A nanobody against a FeoA-like domain protein

The target was a ferrous iron transporter FeoA-like domain-containing protein: MVARIDERLGHPDRCPHGWPVDPEVEKAENRDLAPLSALEPGARATIVRLAEHDGDLLHWFYDQDLVPGREIEVRETQPAAGQVTVKLNGHERAIGEKAADGLFVRQTA

The starting nanobody, numbered sequentially rather than by an antibody scheme, was: QVQLQQSGGGLVQAGGSLRLSCAASGRTYRVYAIGWFRQAPGKEREFVGGIKTRMGTTTYADSVRGRFTISRDDAKATVYLQMNSLKPEDTAVYYCATSLGGVAYLEEEDLDIWGQGTQVTVSS

The predicted pose of the binder on its target:
Amino acid sequence: MVARIDERLGHPDRCPHGWPVDPEVEKAENRDLAPLSALEPGARATIVRLAEHDGDLLHWFYDQDLVPGREIEVRETQPAAGQVTVKLNGHERAIGEKAADGLFVRQTA
Amino acid sequence: QVQLQQSGGGLVQAGGSLRLSCAASGRTYRVYAIGWFRQAPGKEREFVGGIKTRMGTTTYADSVRGRFTISRDDAKATVYLQMNSLKPEDTAVYYCATSLGGVAYLEEEDLDIWGQGTQVTVSS
């Protein structure tokens, strides 16, 4: 019975914020991810995981549509100001370094 | 993979200074932050401070703020912990650590790669 239920759910592999439920899958995946704050201008990436340690930040990510699956382009970085300018859903916006650290992305281009 | 090699510890009188080094080798482009931790005998390991390797931002535990400074030499893939105004309570084994997987937060449970440890002893 339990096995049939797991098959019907499509074998959910991730928590809602993008973290794999299997720790070994998480470790293997870590090699392909970077924090958004580490990407160079011109990079394109897909958001894979959100940092969960700060509930207010996590809420803000959802308010800004910075969620797993979204494609994002880094347009500019300003390290002295602690900011990253991104393009999301056709719109540019500045993201603070703390937020950019908490967006774990897979670079696609 | 990434390896961290530490150096620079020793014995110093209270009020003195030491500089610790943490040299990364291997796939160093995957190192996004390096943290310093310390563990005194009989105590739990505690965060001391850290640096983000891309933006250069540093953070410090309250107990060392104003006395310790973290810097980097990107050409040598090396991070330094400059410890000034040392106190006997700074006596500990100091560790540098990092993660391979896109983690810029220095939570101990997220850190995969640890240096070998460097003893710092501050005499009164």

Every structure and outcome described here came from computational prediction, and none was measured in a laboratory.

Trial 1 made the replacement R30→E in the binder's CDR1. The starting design had no reliable placement on the target, so no partners could be assigned to the arginine. Reversing its charge was predicted to weaken binding. The variant could not be placed reliably either, which left no contacts to explain the difference.

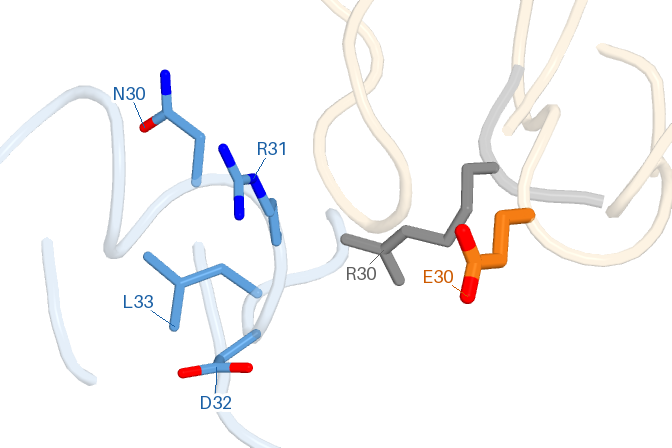
Close-up of binder R30→E, with the old side chain in gray, the new one in orange and target N30, R31, D32 and L33 in blue. Dashes in these pictures mark polar contacts in a single prediction; the text follows the consensus of the predictions, so the two can differ.

Trial 2 returned to the starting design with T57→W + G102→A, in CDR2 and CDR3, where neither old residue had defined contacts. The pair scored below the start. The position of the binder remained uncertain, and the effect of the bulky indole could not be separated from that of losing a flexible glycine.

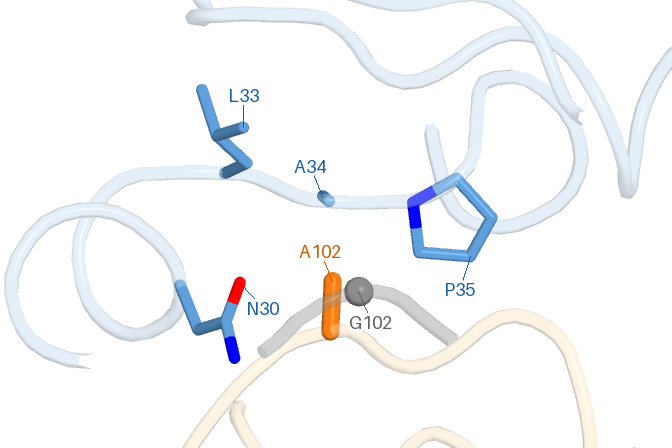
Binder G102→A, shown with target N30, L33, A34 and P35.

Trial 3, Y32→D + G102→D, put carboxylates in place of a CDR1 aromatic ring and the same CDR3 glycine, both without known partners. It was predicted to impair binding. No dependable complex emerged, so it was unclear whether the added negative charge or the loss of the original residues mattered more.

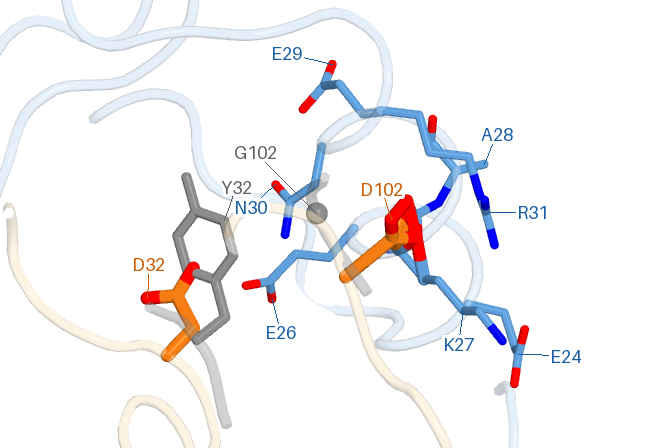
Overlay of binder Y32→D + G102→D, with target E24 and the stretch from E26 to R31.

Trial 4 changed adjacent CDR3 glycines, whose contacts were likewise undefined, through G101→P + G102→K. The combination was predicted to be damaging. Proline restricts the backbone and lysine adds a long, charged side chain, but the binder again lacked a settled orientation in which to judge either effect.

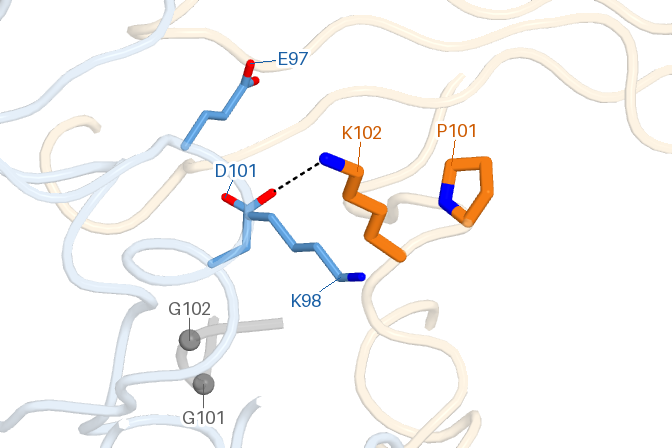
Overlay of binder G101→P + G102→K, with target E97, K98 and D101.

Trial 5, Y105→S, exchanged a CDR3 tyrosine with no assigned partners for a small polar residue. It scored below the starting design, which remained the running best. The modelled complex was still too uncertain to show why.

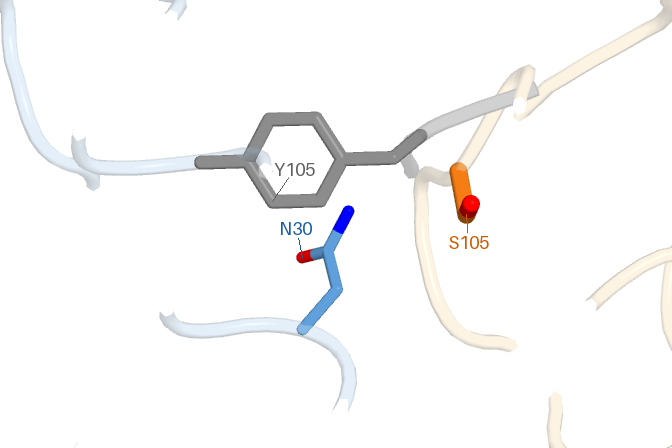
Overlay of binder Y105→S, with target N30.

Trial 6, V103→M, lengthened a hydrophobic CDR3 side chain that also had no assigned partners. It was predicted to strengthen binding greatly and became the running best. The binder now took up a well-defined position, with M103 resting against target W19, N30, L33, R49 and F104. Valine is short and branches close to the backbone, whereas methionine is long and flexible, with a polarizable sulfur that suits aromatic neighbors. That reach and adaptability probably let it settle into a partly hydrophobic patch that valine could not fill.

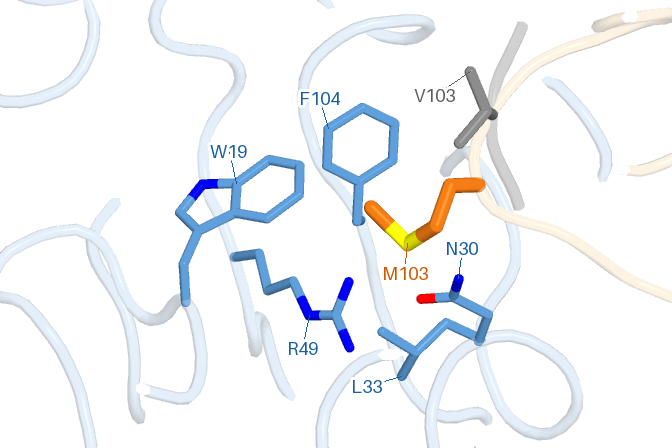
Binder V103→M, shown with target W19, N30, L33, R49 and F104.

Trial 7 added R54→P + G101→L to the M103 design. Binder R54, in CDR2, had lain against target A38 and E40 and formed a salt bridge with E40, while binder G101 had only grazed target R31 and L33. The variant scored far below the running best and no longer had a reliable placement. Losing the salt bridge was a plausible cause, although a constrained CDR2 backbone or crowding by the leucine could also have contributed.

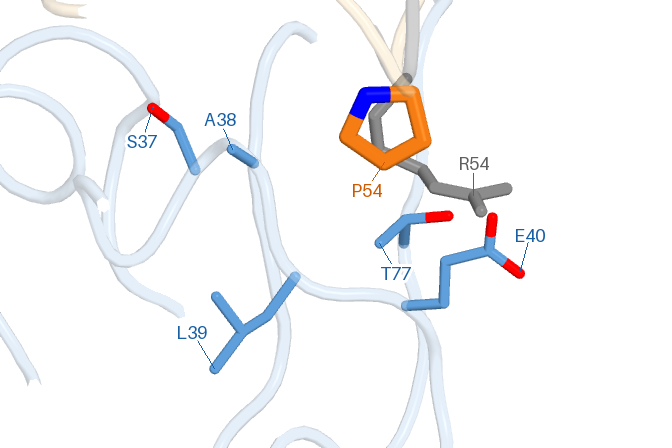
Binder R54→P, shown with target S37, A38, L39, E40 and T77.

Trial 8 combined R54→N + D112→W. The binder's arginine had paired with target E40, and its CDR3 aspartate had formed a salt bridge with target R31. The replacements were predicted to impair binding severely, and the arrangement of the complex became uncertain. Neither new residue carries a charge, so both loops presumably lost an electrostatic anchor, though the trial could not apportion the cost.

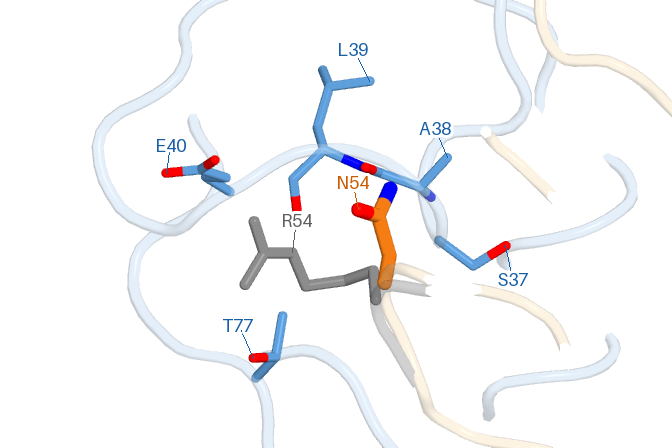
Overlay of binder R54→N, with target S37, A38, L39, E40 and T77.

Trial 9 made A104→N next to the binder's methionine, at a CDR3 position with no persistent target contact. It was predicted to improve binding and was carried forward. The asparagine made no lasting contact either, but binder M55, in CDR2, now packed against target T77. The benefit may therefore have been indirect, perhaps through a small change in loop shape or in how the binder sat.

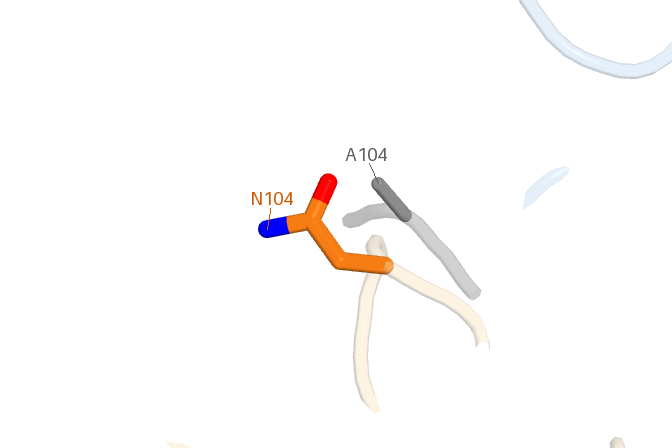
Binder A104→N, with no target residue near enough to be drawn.

Trial 10 applied D112→N alone to the new running best, altering the binder residue that paired with target R31. It was predicted to weaken binding sharply, and the binder could no longer be positioned with confidence. Asparagine has nearly the size and shape of aspartate and can still form hydrogen bonds. The result thus pointed to the negative charge as the important property opposite the target's arginine.

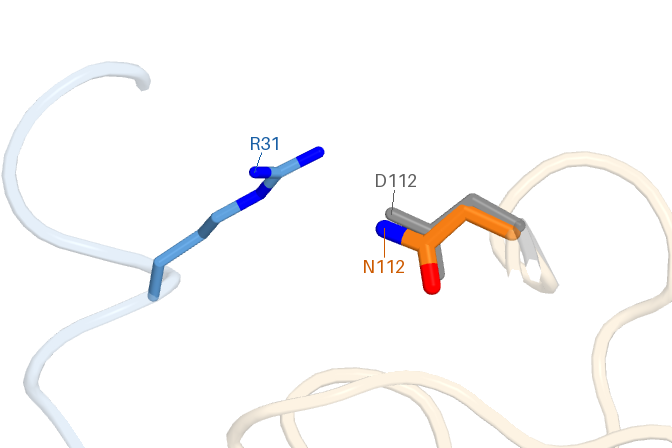
Overlay of binder D112→N, with target R31.

Trial 11, Y29→S, shortened a CDR1 residue that had only brushed target E40. It scored far below the running best. The serine had no consistent contact with the target, but losing so marginal an interaction did not explain so large a change. The tyrosine ring may instead have helped to hold CDR1 in shape.

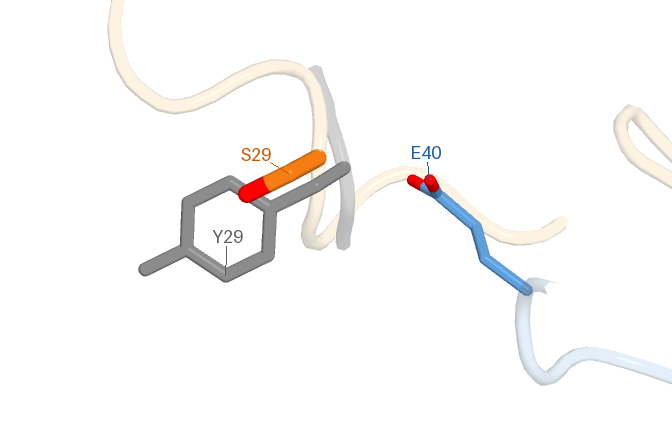
Binder Y29→S, shown with target E40.

Trial 12 made Y32→I + K52→H. The binder's Y32 ring had covered target A34 and A38, and K52, in CDR2, had formed salt bridges with target E97 and D101. The pair was predicted to be highly damaging and left no well-defined complex. Isoleucine lacks a flat face to lay over small alanines, and histidine is shorter than lysine and mostly uncharged at neutral pH. Either mismatch, or both, could have been responsible.

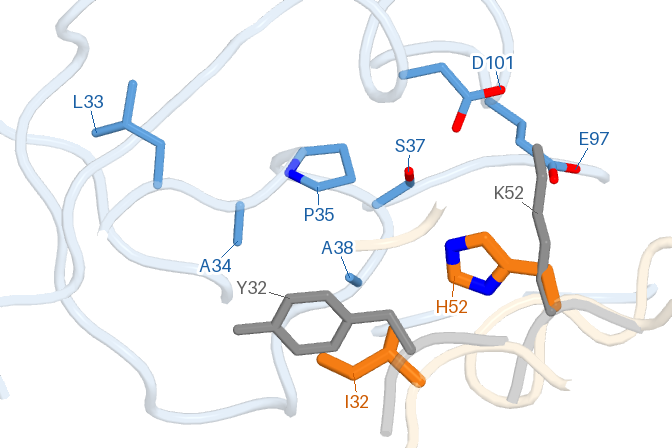
Overlay of binder Y32→I + K52→H, with target residues including A34, A38, E97 and D101.

Trial 13, M103→F, placed an aromatic ring where the binder's methionine had met target W19, N30, L33, R49 and F104. It was predicted to impair binding greatly. The phenylalanine lay against target P35 instead of that patch. Elsewhere, binder G102 lost its backbone hydrogen bond to target L33, and binder R54 and Y105 lost their packing against target T77 and P35, respectively. The broad, rigid ring probably could not fit where the flexible chain had, and so shifted neighboring parts of the interface.

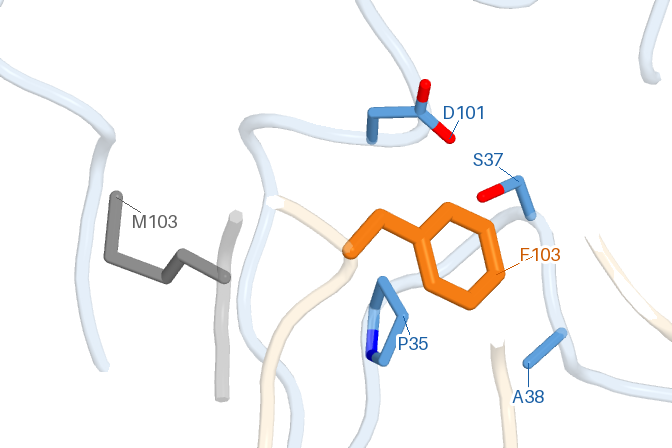
Overlay of binder M103→F, with target P35, S37, A38 and D101.

Trial 14 introduced S99→N + E107→P at CDR3 positions that had no sustained contact with the target. The pair was predicted to be advantageous, and both replacements joined M103 and N104 in the running best. Neither new residue touched the target consistently, so their contacts did not explain the gain. Proline might have steadied the loop, but its contribution could not be distinguished from that of the asparagine.

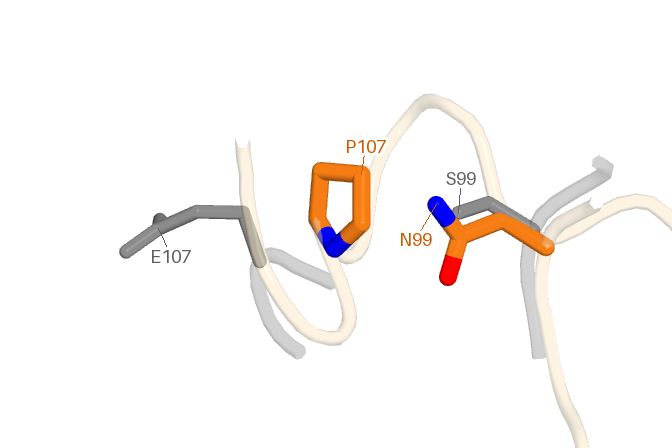
Binder S99→N + E107→P, with no target residue within drawing range.

Trial 15 tested M55→L + G102→R. Binder M55 had nestled against target T77, G82, Q83 and E97, and the backbone of binder G102 had hydrogen-bonded to that of target L33. The variant scored far below the running best, with no trustworthy orientation on the target. Arginine may have obstructed the close approach of the backbones, or branched leucine may have fitted the methionine's site poorly. Every variant that replaced G102 had fared worse, but each had also carried another replacement.

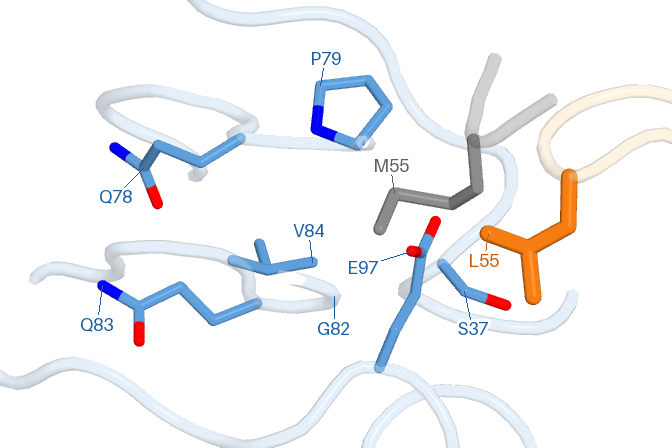
Binder M55→L, shown with target residues including Q78, G82, Q83 and E97.

Trial 16 made T57→Y + M103→Q. Binder T57 had formed a hydrogen bond with target E97. In this running best, binder M103 both occupied its patch and made main-chain hydrogen bonds with the backbone of target N30 and L33. The replacements were predicted to weaken binding greatly, and the placement became unreliable. Glutamine has about the reach of methionine, but its polar amide was probably ill suited to target W19, L33 and F104. The much larger residue at binder position 57 could equally have interfered.

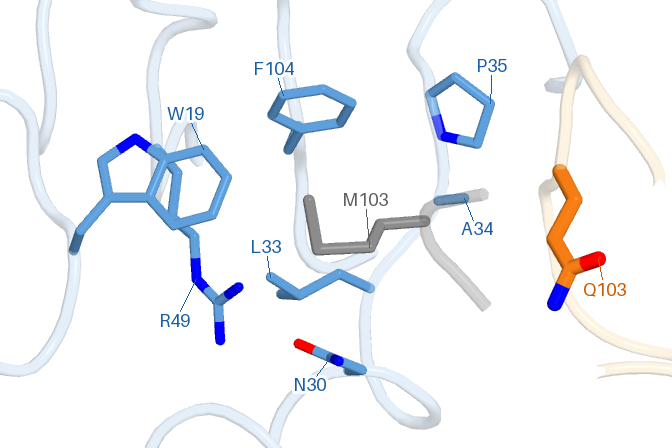
Overlay of binder M103→Q, with target residues including W19, N30, L33, R49 and F104.

Trial 17, R54→L, changed only the binder arginine, which by then lay against target A38, E40 and T77 and retained its salt bridge to E40. It was predicted to be severely damaging. Leucine packed against target A38 and L39 but could not pair with the glutamate, and binder M103 lost its backbone hydrogen bonds to target N30 and L33. Hydrophobic contact apparently could not substitute for the charged side chain, whose hold on the target may also have helped to align CDR3.

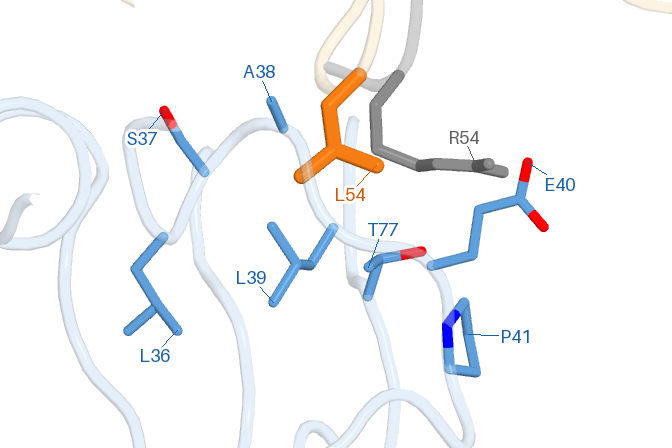
Binder R54→L, shown with target residues including A38, L39, E40 and T77.

Trial 18, R54→G, removed that same side chain from its place against target A38, E40 and T77. The variant scored far below the running best. The glycine backbone hydrogen-bonded to target E40 and to the backbone of target A38. Binder R30 gained a salt bridge with target D32, and binder Y32 gained packing against target L39 and a hydrogen bond to target Q107. However, the salt bridge to target E40 was gone, as was the backbone bond between binder M103 and target N30. The new contacts seemingly did not compensate, in keeping with the other variants that lacked this arginine.

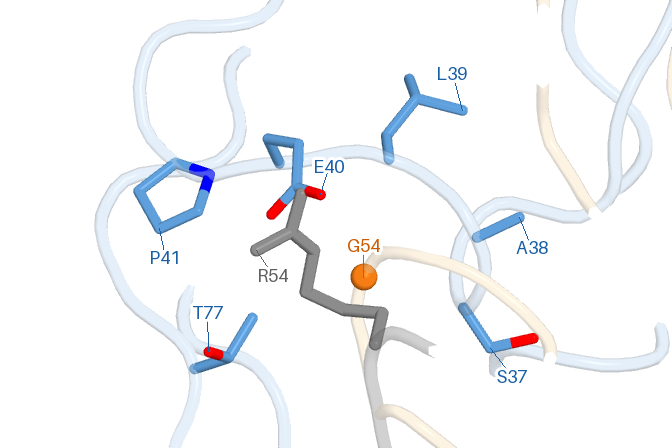
Binder R54→G, shown with target S37, A38, L39, E40, P41 and T77.

Trial 19, M103→L, replaced the binder residue that packed against target W19, N30, L33, R49 and F104 with another of similar size and hydrophobicity. It was predicted to weaken binding, though less drastically than phenylalanine had, and was not kept. Leucine still met the hydrophobic W19, L33 and F104, but lost the packing against N30 and R49 and the backbone hydrogen bonds. Its shorter, branched chain probably matched the chemistry of the patch better than its shape.

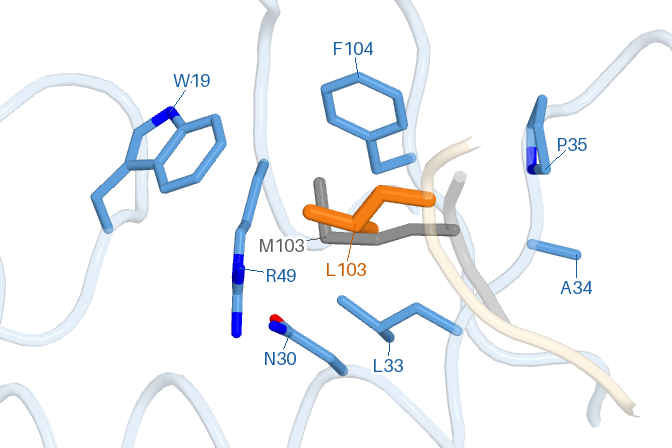
Binder M103→L, shown with target residues including W19, N30, L33, R49 and F104.

The best design overall was that of trial 14, which carried S99→N + V103→M + A104→N + E107→P. It scored far above the start and had a confidently predicted interface.

Its sequence was: QVQLQQSGGGLVQAGGSLRLSCAASGRTYRVYAIGWFRQAPGKEREFVGGIKTRMGTTTYADSVRGRFTISRDDAKATVYLQMNSLKPEDTAVYYCATNLGGMNYLPEEDLDIWGQGTQVTVSS

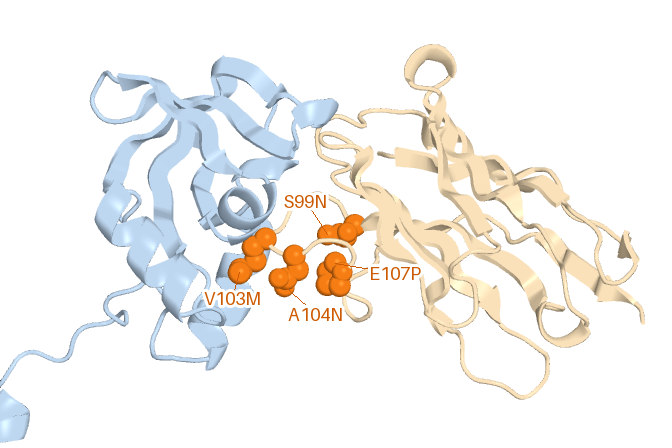
The whole final complex, with the target in pale blue, the binder in pale orange and the side chains that differ from the start as orange spheres.

The predictions favored methionine at binder position 103, where a long, flexible, nonpolar chain reached the target patch formed by W19, N30, L33, R49 and F104. Valine, leucine and phenylalanine all scored below it, as did glutamine in a paired replacement. Around this anchor, the backbone of binder G102 and M103 hydrogen-bonded to the target's backbone. Binder Y32 and Y105 laid aromatic rings over the surface made by target A34, P35 and A38, and binder M55 packed near target T77, G82 and Q83.

The predictions also favored complementary charges: binder R54 opposite target E40, binder D112 opposite target R31, and binder K52 opposite target E97 and D101. Single replacements supported the arginine and the aspartate, whereas the lysine was changed only in combination. Further hydrogen bonds joined binder T57 to target E97, and binder R30 and D110 to target R31.

By these predictions, the changes to avoid were neutralizing the salt bridges, reshaping the side chain at position 103, trimming binder Y29 or Y105 to serine and, less certainly, giving G102 a side chain. Once the methionine was in place, the further predicted gains came from CDR3 positions without lasting target contact, N104 alone and N99 with P107, which left the contacting residues intact.